# Reshaping a minibinder for an Agreia KaiB domain-containing protein

The target is a KaiB domain-containing protein from Agreia, possibly a single domain of it.

Target sequence: MTETSTPRSAELTLLVAGESSATRSARATLDTLIGDGLAEASHVRVIDILQQPDYALRYRVYFTPSLIVETSTATTTIVGDLHELDEVRSLLAAA

Starting binder sequence: SNLRTVERTYTLDGVEYTVRVTYDPDDLDEITVVLSRAAARAVLEADLAIFVELGAAGAVIIKRDPDDPGRLSAYLFGSYRRARVEVEDQ

Structure prediction before any mutation:
């Protein structure tokens, strides 16, 4: 019954700048996606640009939190607290 | 009087967000950040942070003030040198 959409190994990078309510919400969304099998923990990383600022330039990100979703066909950036879980799920299912 | 300006414009969902940083590379205690109204709302209402690189001078981070969430704060990354934050009236 359970469809294993998780084998579609999207790479998820969450860029953050320290703590914020938006960042806590975004991390909670990532945890939910992992728990639901839509993302693999080994393909999810959180990078604090206060520690690694070159990542902001690398991904051309000026706002945090930002989720970068890299699939075999596309790279998509979602800015914000990721409270719109269905948007993120749709990107991962289309991969 | 040796002021430099870095301006960044970011478009998300058809909305422009502008951040302008003015600084003296010889006096990093005098940094001024000017945000468009959209950028200020992104920080104050959505609790986003904005990151602006200044090249060799470092970078500025703009965030909601943790002690007063109705206020903006900005500082030079790594040193916690404060920057002055203003919002454009446009």

All structures and effects on binding described here are computed predictions, not measurements.

## Design 1

Are the binder replacements Lys63 to Tyr and Phe77 to His harmful or helpful to the complex?

Prediction: Neither; they are roughly neutral, so the starting binder remains the current lead. Tyr63 loses lysine's hydrogen bond to the backbone of target Ala17. His77 still touches target Leu50 and bonds to its backbone, but leaves target Pro53. Gains and losses may cancel.

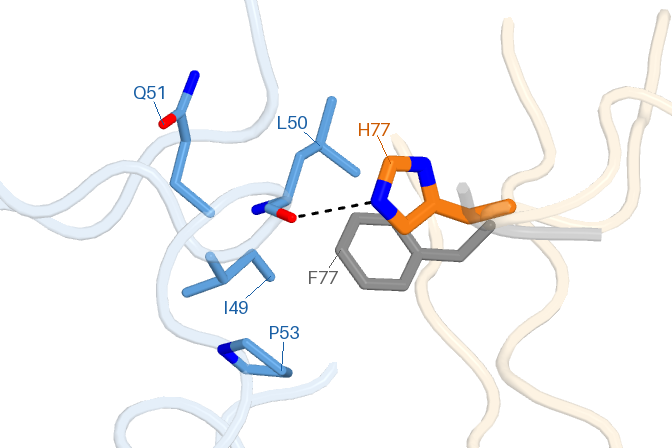
Phe77 to His near target Leu50 and Pro53, with the old side chain gray, the new one orange and target residues blue. Each close-up shows one of several predicted models, with close polar atoms joined by dashes; the text counts only contacts that most of the models share.

## Design 2

May I ask whether Asp47 to Met with Lys63 to Phe is bad news for the binder?

Prediction: Yes, very bad, and both are dropped. The binder has no reliable placement on the target. Asp47 hydrogen-bonds to target Ser21 in the current lead, and Lys63 to target Ala17; hydrophobic side chains presumably cannot do that work.

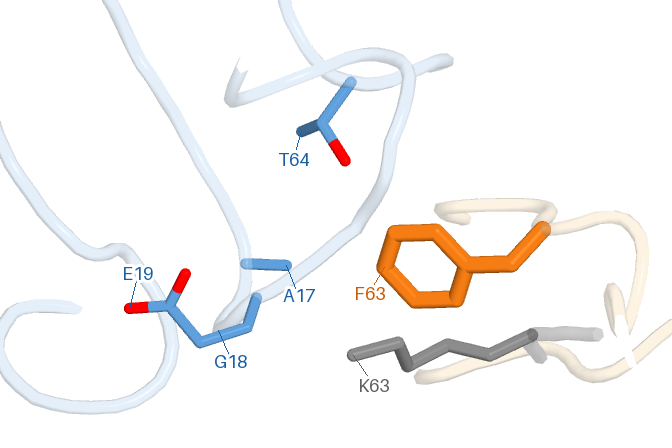
Lys63 to Phe near target Ala17, Gly18 and Glu19.

## Design 3

Suppose Lys63 to Arg alone is introduced into the binder. What happens to its binding?

Prediction: It probably weakens, so lysine stays. Arginine preserves both the positive charge and the bond to the backbone of target Ala17. Elsewhere, binder Tyr10 loses touch with target Tyr62, but the local contacts do not explain the decline.

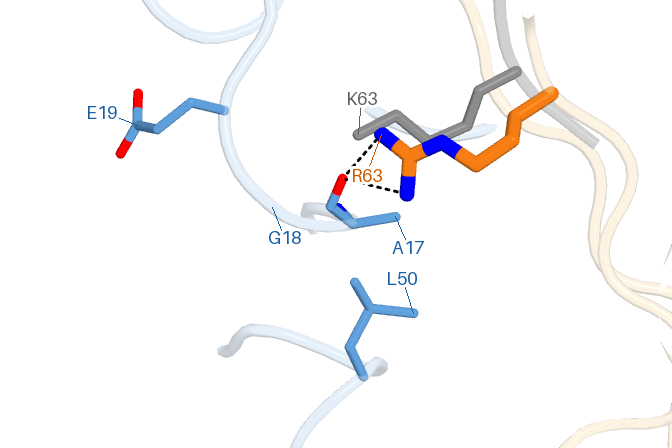
Lys63 to Arg near target Ala17, Glu19 and Leu50.

## Design 4

Do the binder replacements Arg8 to Ile and Asp47 to Leu harm or help the complex?

Prediction: They harm it greatly and are discarded. No dependable bound arrangement emerges. In the current lead, Arg8 rests against target Tyr62 and Asp47 bonds to target Ser21. Leucine resembles aspartate in shape but lacks its oxygens, a plausible cause, although Ile8 may contribute.

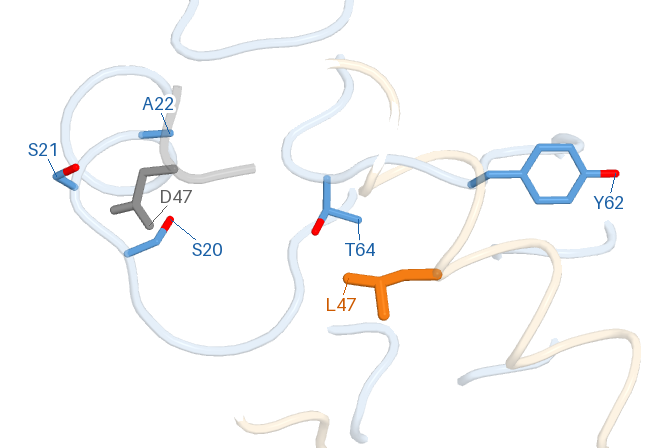
Asp47 to Leu, laid onto the earlier design's pose, near target Ser20, Ser21 and Ala22.

## Design 5

Is Tyr10 to Trp with Ala49 to His bad news for the binder?

Prediction: No, it is good news, and this becomes the current lead. Trp10 touches target Tyr62 and Phe63, as tyrosine does. In a binder loop, His49 keeps alanine's backbone bond with target Thr64, while adding contact with target Ala17 and Ser20 and a hydrogen bond to the Ala17 backbone. Binder Lys63 gives up its own bond there. Histidine's polar ring may suit this target loop, but the pairing leaves the credit undecided.

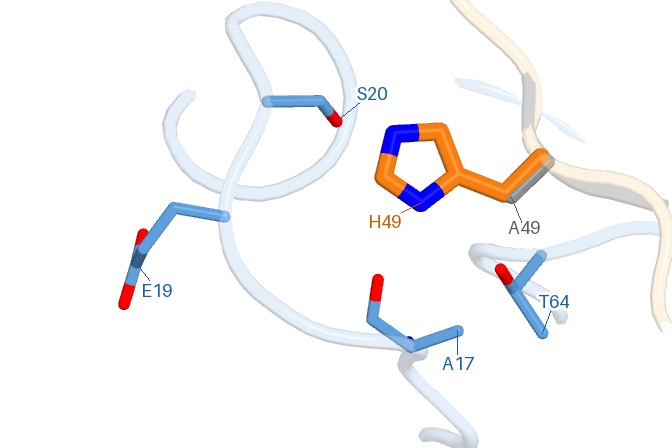
Ala49 to His near target Ala17, Ser20 and Thr64.

## Design 6

Suppose the binder receives Leu12 to Trp and Phe77 to Met. How does binding respond?

Prediction: It probably weakens, and neither is kept. Leu12, on the first strand, touches target Phe63 and Val79, whereas tryptophan retains only Val79. Met77 keeps target Leu50 and adds target Pro53, but binder Phe51 loses Leu50. The lost hydrophobic packing may outweigh the gain.

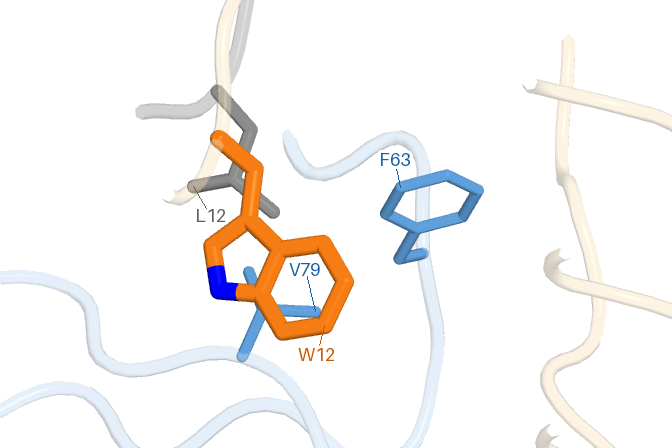
Leu12 to Trp beside target Phe63 and Val79.

## Design 7

Are Ala46 to Gly and Ile50 to His in the binder helpful or harmful?

Prediction: Very harmful, with no trustworthy docking, so the current lead stands. There, Ala46 only grazes target Ala22, while Ile50 lies against target Phe63. Glycine could loosen the binder's helix, and histidine puts polarity into a hydrophobic contact; either could be responsible.

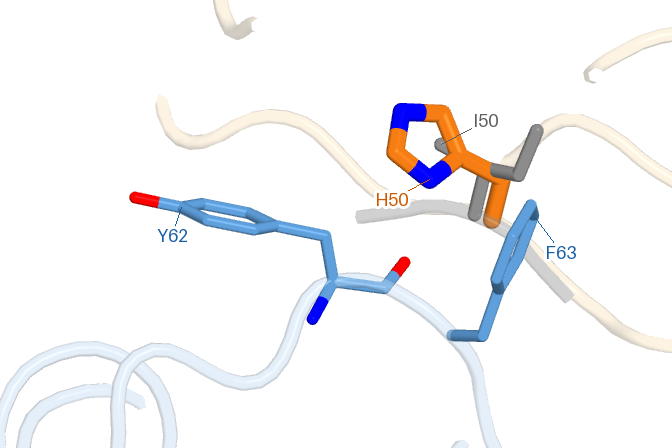
Ile50 to His beside target Tyr62 and Phe63.

## Design 8

Would you say that Tyr17 to Glu is bad news for the binder?

Prediction: Yes, very bad, and tyrosine stays. On the binder's second strand, Tyr17 meets target Phe63; with glutamate, the binder's placement becomes uncertain. A charged carboxylate is probably a poor substitute for an aromatic ring beside phenylalanine.

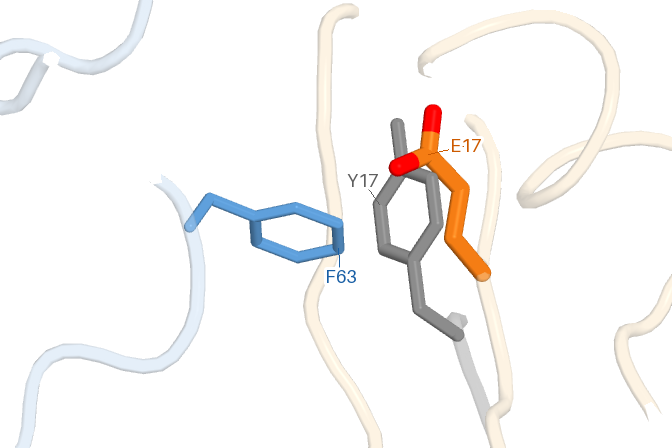
Tyr17 to Glu beside target Phe63.

## Design 9

Imagine His49 to Tyr and Tyr75 to Phe in the binder. What becomes of binding?

Prediction: It likely weakens, so both are set aside. Tyr49 still contacts target Ala17, Ser20 and Thr64, but its side chain bonds to the backbone of target Glu19 instead of Ala17. The longer ring may fit less well. Binder position 75 makes no lasting target contact either way, though an indirect effect remains possible.

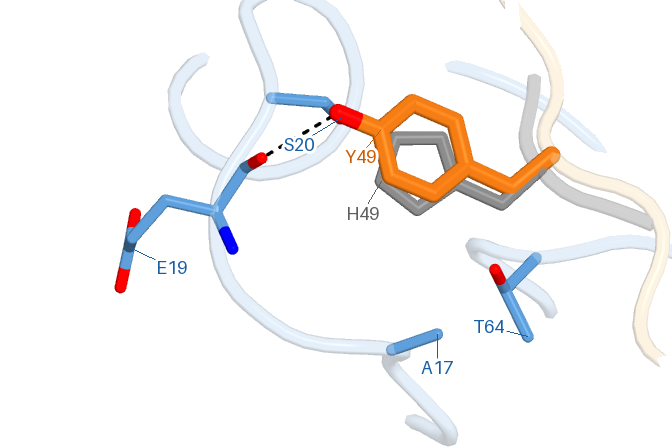
His49 to Tyr near target Ala17, Glu19 and Ser20.

## Design 10

Does Ala42 to Val in the binder's helix harm or help the complex?

Prediction: It harms it severely, and alanine stays. Ala42 sits against target Phe63, and the valine variant finds no convincing bound position. There may be room for only a methyl group here, and branched valine is also less comfortable in a helix.

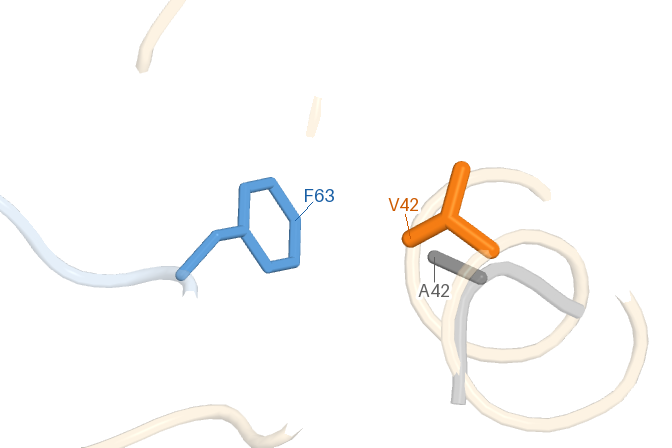
Ala42 to Val beside target Phe63.

## Design 11

May I ask whether Trp10 to Leu spells trouble for the binder?

Prediction: No, binding improves, and this becomes the current lead. Leu10 keeps target Phe63 and trades target Tyr62 for Val79. Around Phe63, binder Ala39 comes into contact as Leu12, Ala42 and Leu48 lose it. Binder Leu48 now touches target Thr64, and the backbone of binder Asp47 bonds to target Ser20. The smaller side chain seems to let the surfaces settle together differently.

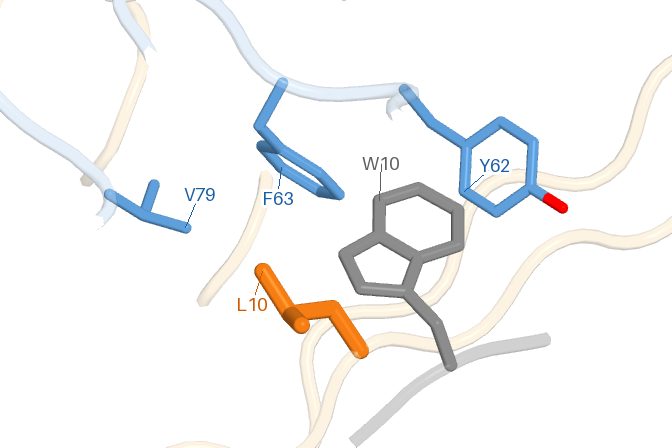
Trp10 to Leu among target Tyr62, Phe63 and Val79.

## Design 12

Suppose Leu10 to Phe and Leu48 to Met enter the binder. What happens to binding?

Prediction: It probably weakens sharply, so both leucines remain. The variant cannot be placed with confidence. In the current lead, Leu10 meets target Phe63 and Val79, and Leu48 meets target Thr64 and Gly80. A wider ring or a longer chain may crowd this patch.

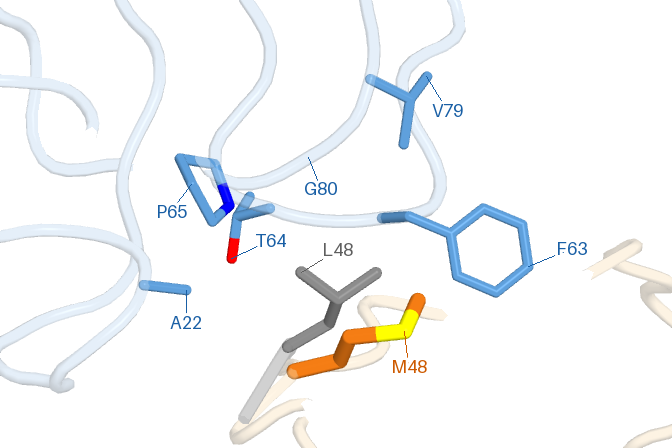
Leu48 to Met near target Phe63, Thr64 and Gly80.

## Design 13

Are the binder replacements Ala39 to Tyr and Leu48 to Thr harmful or helpful?

Prediction: Very harmful, leaving no reliable complex, and neither is carried forward. Tyrosine may be too large where Ala39 touches target Phe63. Threonine, shorter and more polar than leucine, may lose the packing against target Thr64 and Gly80. Their effects cannot be separated.

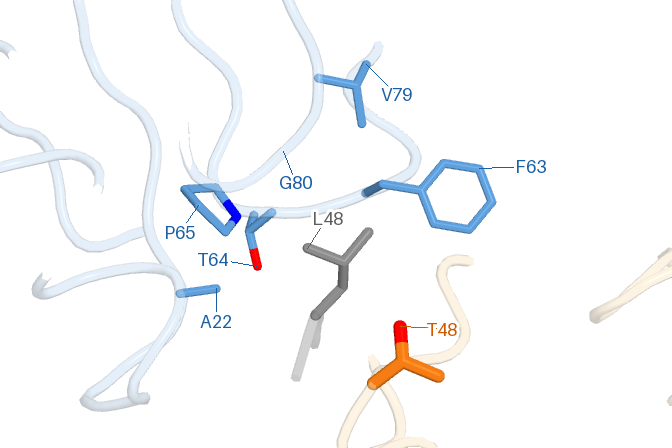
Leu48 to Thr near target Phe63, Thr64 and Gly80.

## Design 14

Is Asp47 to Ala, on its own, bad news for the binder?

Prediction: Yes, very bad; the docking becomes uncertain and aspartate stays. Asp47 lies against target Ser20 and bonds to both the backbone and side chain of target Ser21, where a helix begins. Carboxylates suit such sites, and a methyl group cannot accept hydrogen bonds. The same loss could explain the earlier methionine and leucine results at this position.

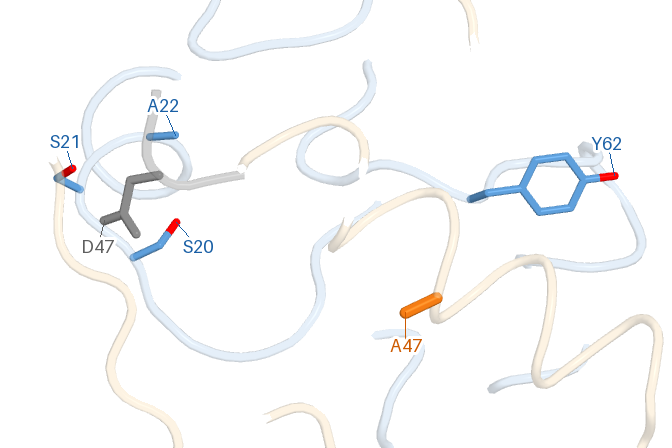
Asp47 to Ala, laid onto the earlier design's pose, near target Ser20 and Ser21.

## Design 15

Suppose the binder takes Arg8 to Gln and His49 to Ala. How does binding fare?

Prediction: It likely weakens greatly, and the current lead holds. Gln8 touches target Tyr62 as arginine does. Ala49 keeps the backbone pairing with target Thr64 but loses target Ala17 and Ser20, although binder Lys63 regains its Ala17 bond. Together with design 5, this suggests that histidine matters, though neither design isolates it.

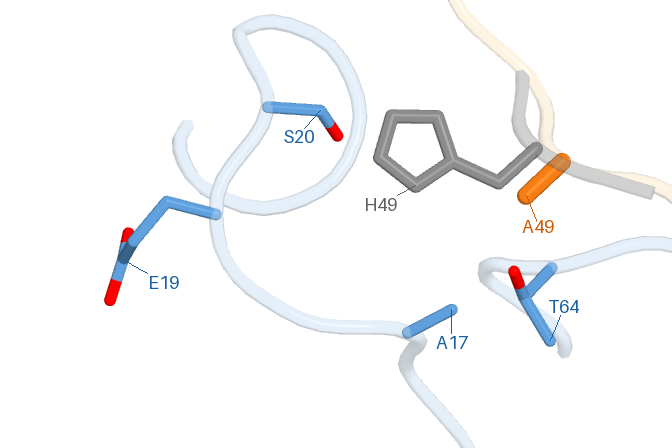
His49 to Ala near target Ala17, Ser20 and Thr64.

## Design 16

Does Phe51 to Leu, on the binder's fourth strand, help or harm the complex?

Prediction: It harms it, so phenylalanine stays. Leucine preserves the backbone bond with target Tyr62 and the packing against target Ile49 and Leu50, but misses target Pro53 and Ala56. The ring probably fills this hydrophobic patch more completely.

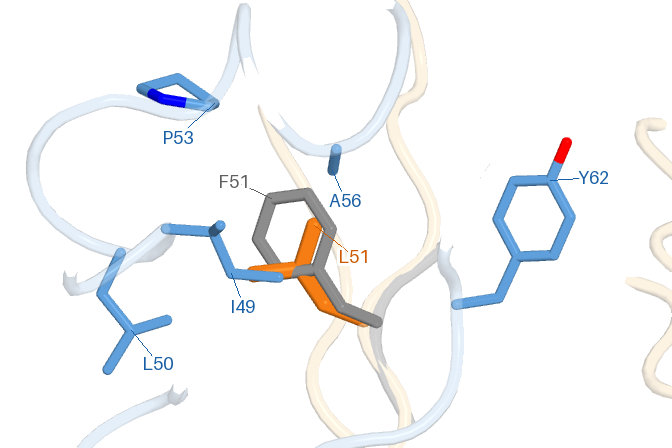
Phe51 to Leu among target Ile49, Leu50, Pro53 and Ala56.

## Design 17

May I ask whether Glu30 to Asn with Glu53 to Pro is bad news for the binder?

Prediction: No, it is good news, and both join the current lead. Binder Glu53 only brushes target Pro53 and Leu57, whereas proline nestles against target Leu57 and Tyr62. Its compact nonpolar ring may suit those neighbors better. Binder position 30, in a loop, has no persistent target contact before or after, but could contribute indirectly.

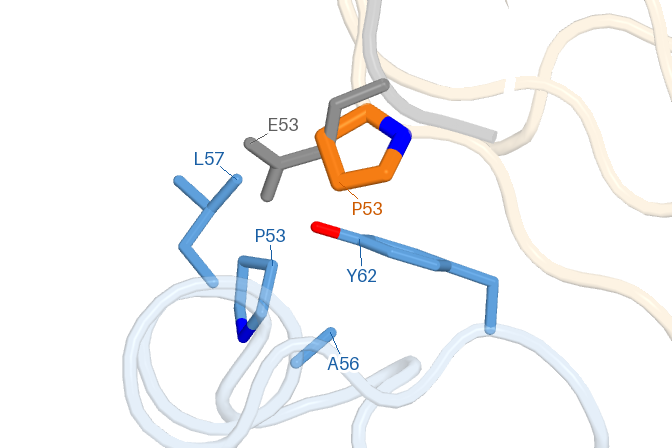
Binder Glu53 to Pro near target Pro53, Leu57 and Tyr62.

## Design 18

Suppose Val15 to Ile and Phe77 to His are introduced into the binder. What follows for binding?

Prediction: It likely improves, making this the current lead. His77 keeps phenylalanine's contact with target Leu50 and adds a hydrogen bond to its backbone. Binder position 15 makes no regular target contact with either residue. The new bond may help, but histidine also appears in neutral design 1, with a different partner and background, so its own contribution is uncertain.

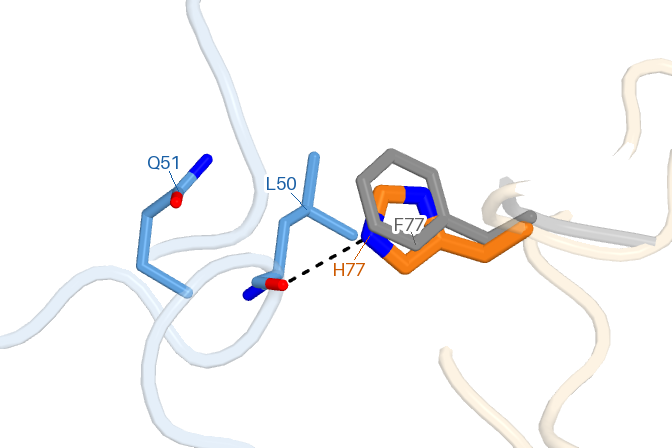
Phe77 to His beside target Leu50 and Gln51.

## Design 19

Are Thr5 to Val and Tyr17 to Glu in the binder harmful or helpful?

Prediction: Harmful, and neither is adopted. Binder position 5 has no sustained target contact either way, while Glu17 loses tyrosine's contact with target Phe63. Binder Leu12 and Ala42 move against that ring as Ala39 leaves it, apparently without making up the loss. The direction agrees with design 8, though the decline is smaller.

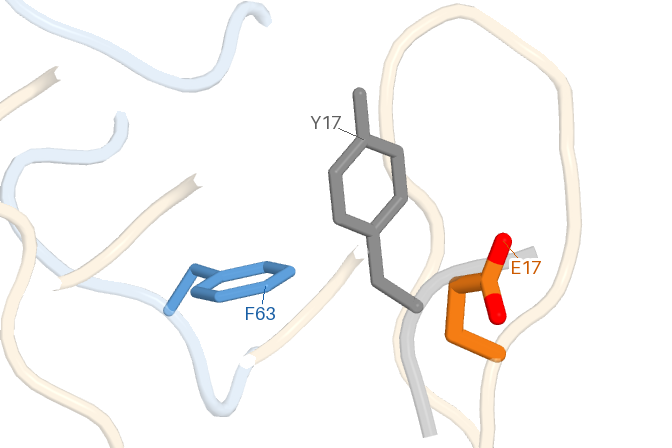
Tyr17 to Glu next to target Phe63.

## What this target wants from a binder

The best overall is design 18, predicted to bind far better than the start. It carries Tyr10 to Leu, Val15 to Ile, Glu30 to Asn, Ala49 to His, Glu53 to Pro and Phe77 to His.

Final binder sequence: SNLRTVERTLTLDGIEYTVRVTYDPDDLDNITVVLSRAAARAVLEADLHIFVPLGAAGAVIIKRDPDDPGRLSAYLHGSYRRARVEVEDQ

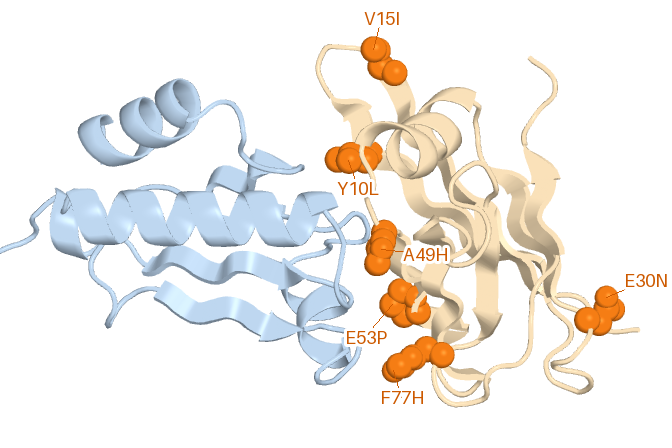
The whole final complex, with the target pale blue, the binder pale orange and side chains that differ from the start as orange spheres.

The predictions favor a closely fitted hydrophobic surface around target Phe63 and Val79, supplied by binder Leu10, Leu12, Tyr17, Ala39 and Ile50, with small Ala42 and aliphatic Leu48 nearby. The preferred size depends on the site: leucine outperforms tryptophan at binder position 10, while phenylalanine outperforms leucine at 51, where it spans target Ile49, Leu50, Pro53 and Ala56.

Where the target offers backbone groups, the predictions favor polar partners, most clearly binder Asp47 at target Ser21. Binder His49 at target Ala17 and binder His77 at target Leu50 fit this pattern, although their support, like that for nonpolar binder Pro53, comes from paired replacements. The backbones of binder residues 49 and 51 also pair with target Thr64 and Tyr62.

In the binder, the predictions argue against a nonpolar residue at 47, glutamate at 17, valine at 42 and arginine at 63. More tentatively, they discourage extra bulk or polarity around target Phe63.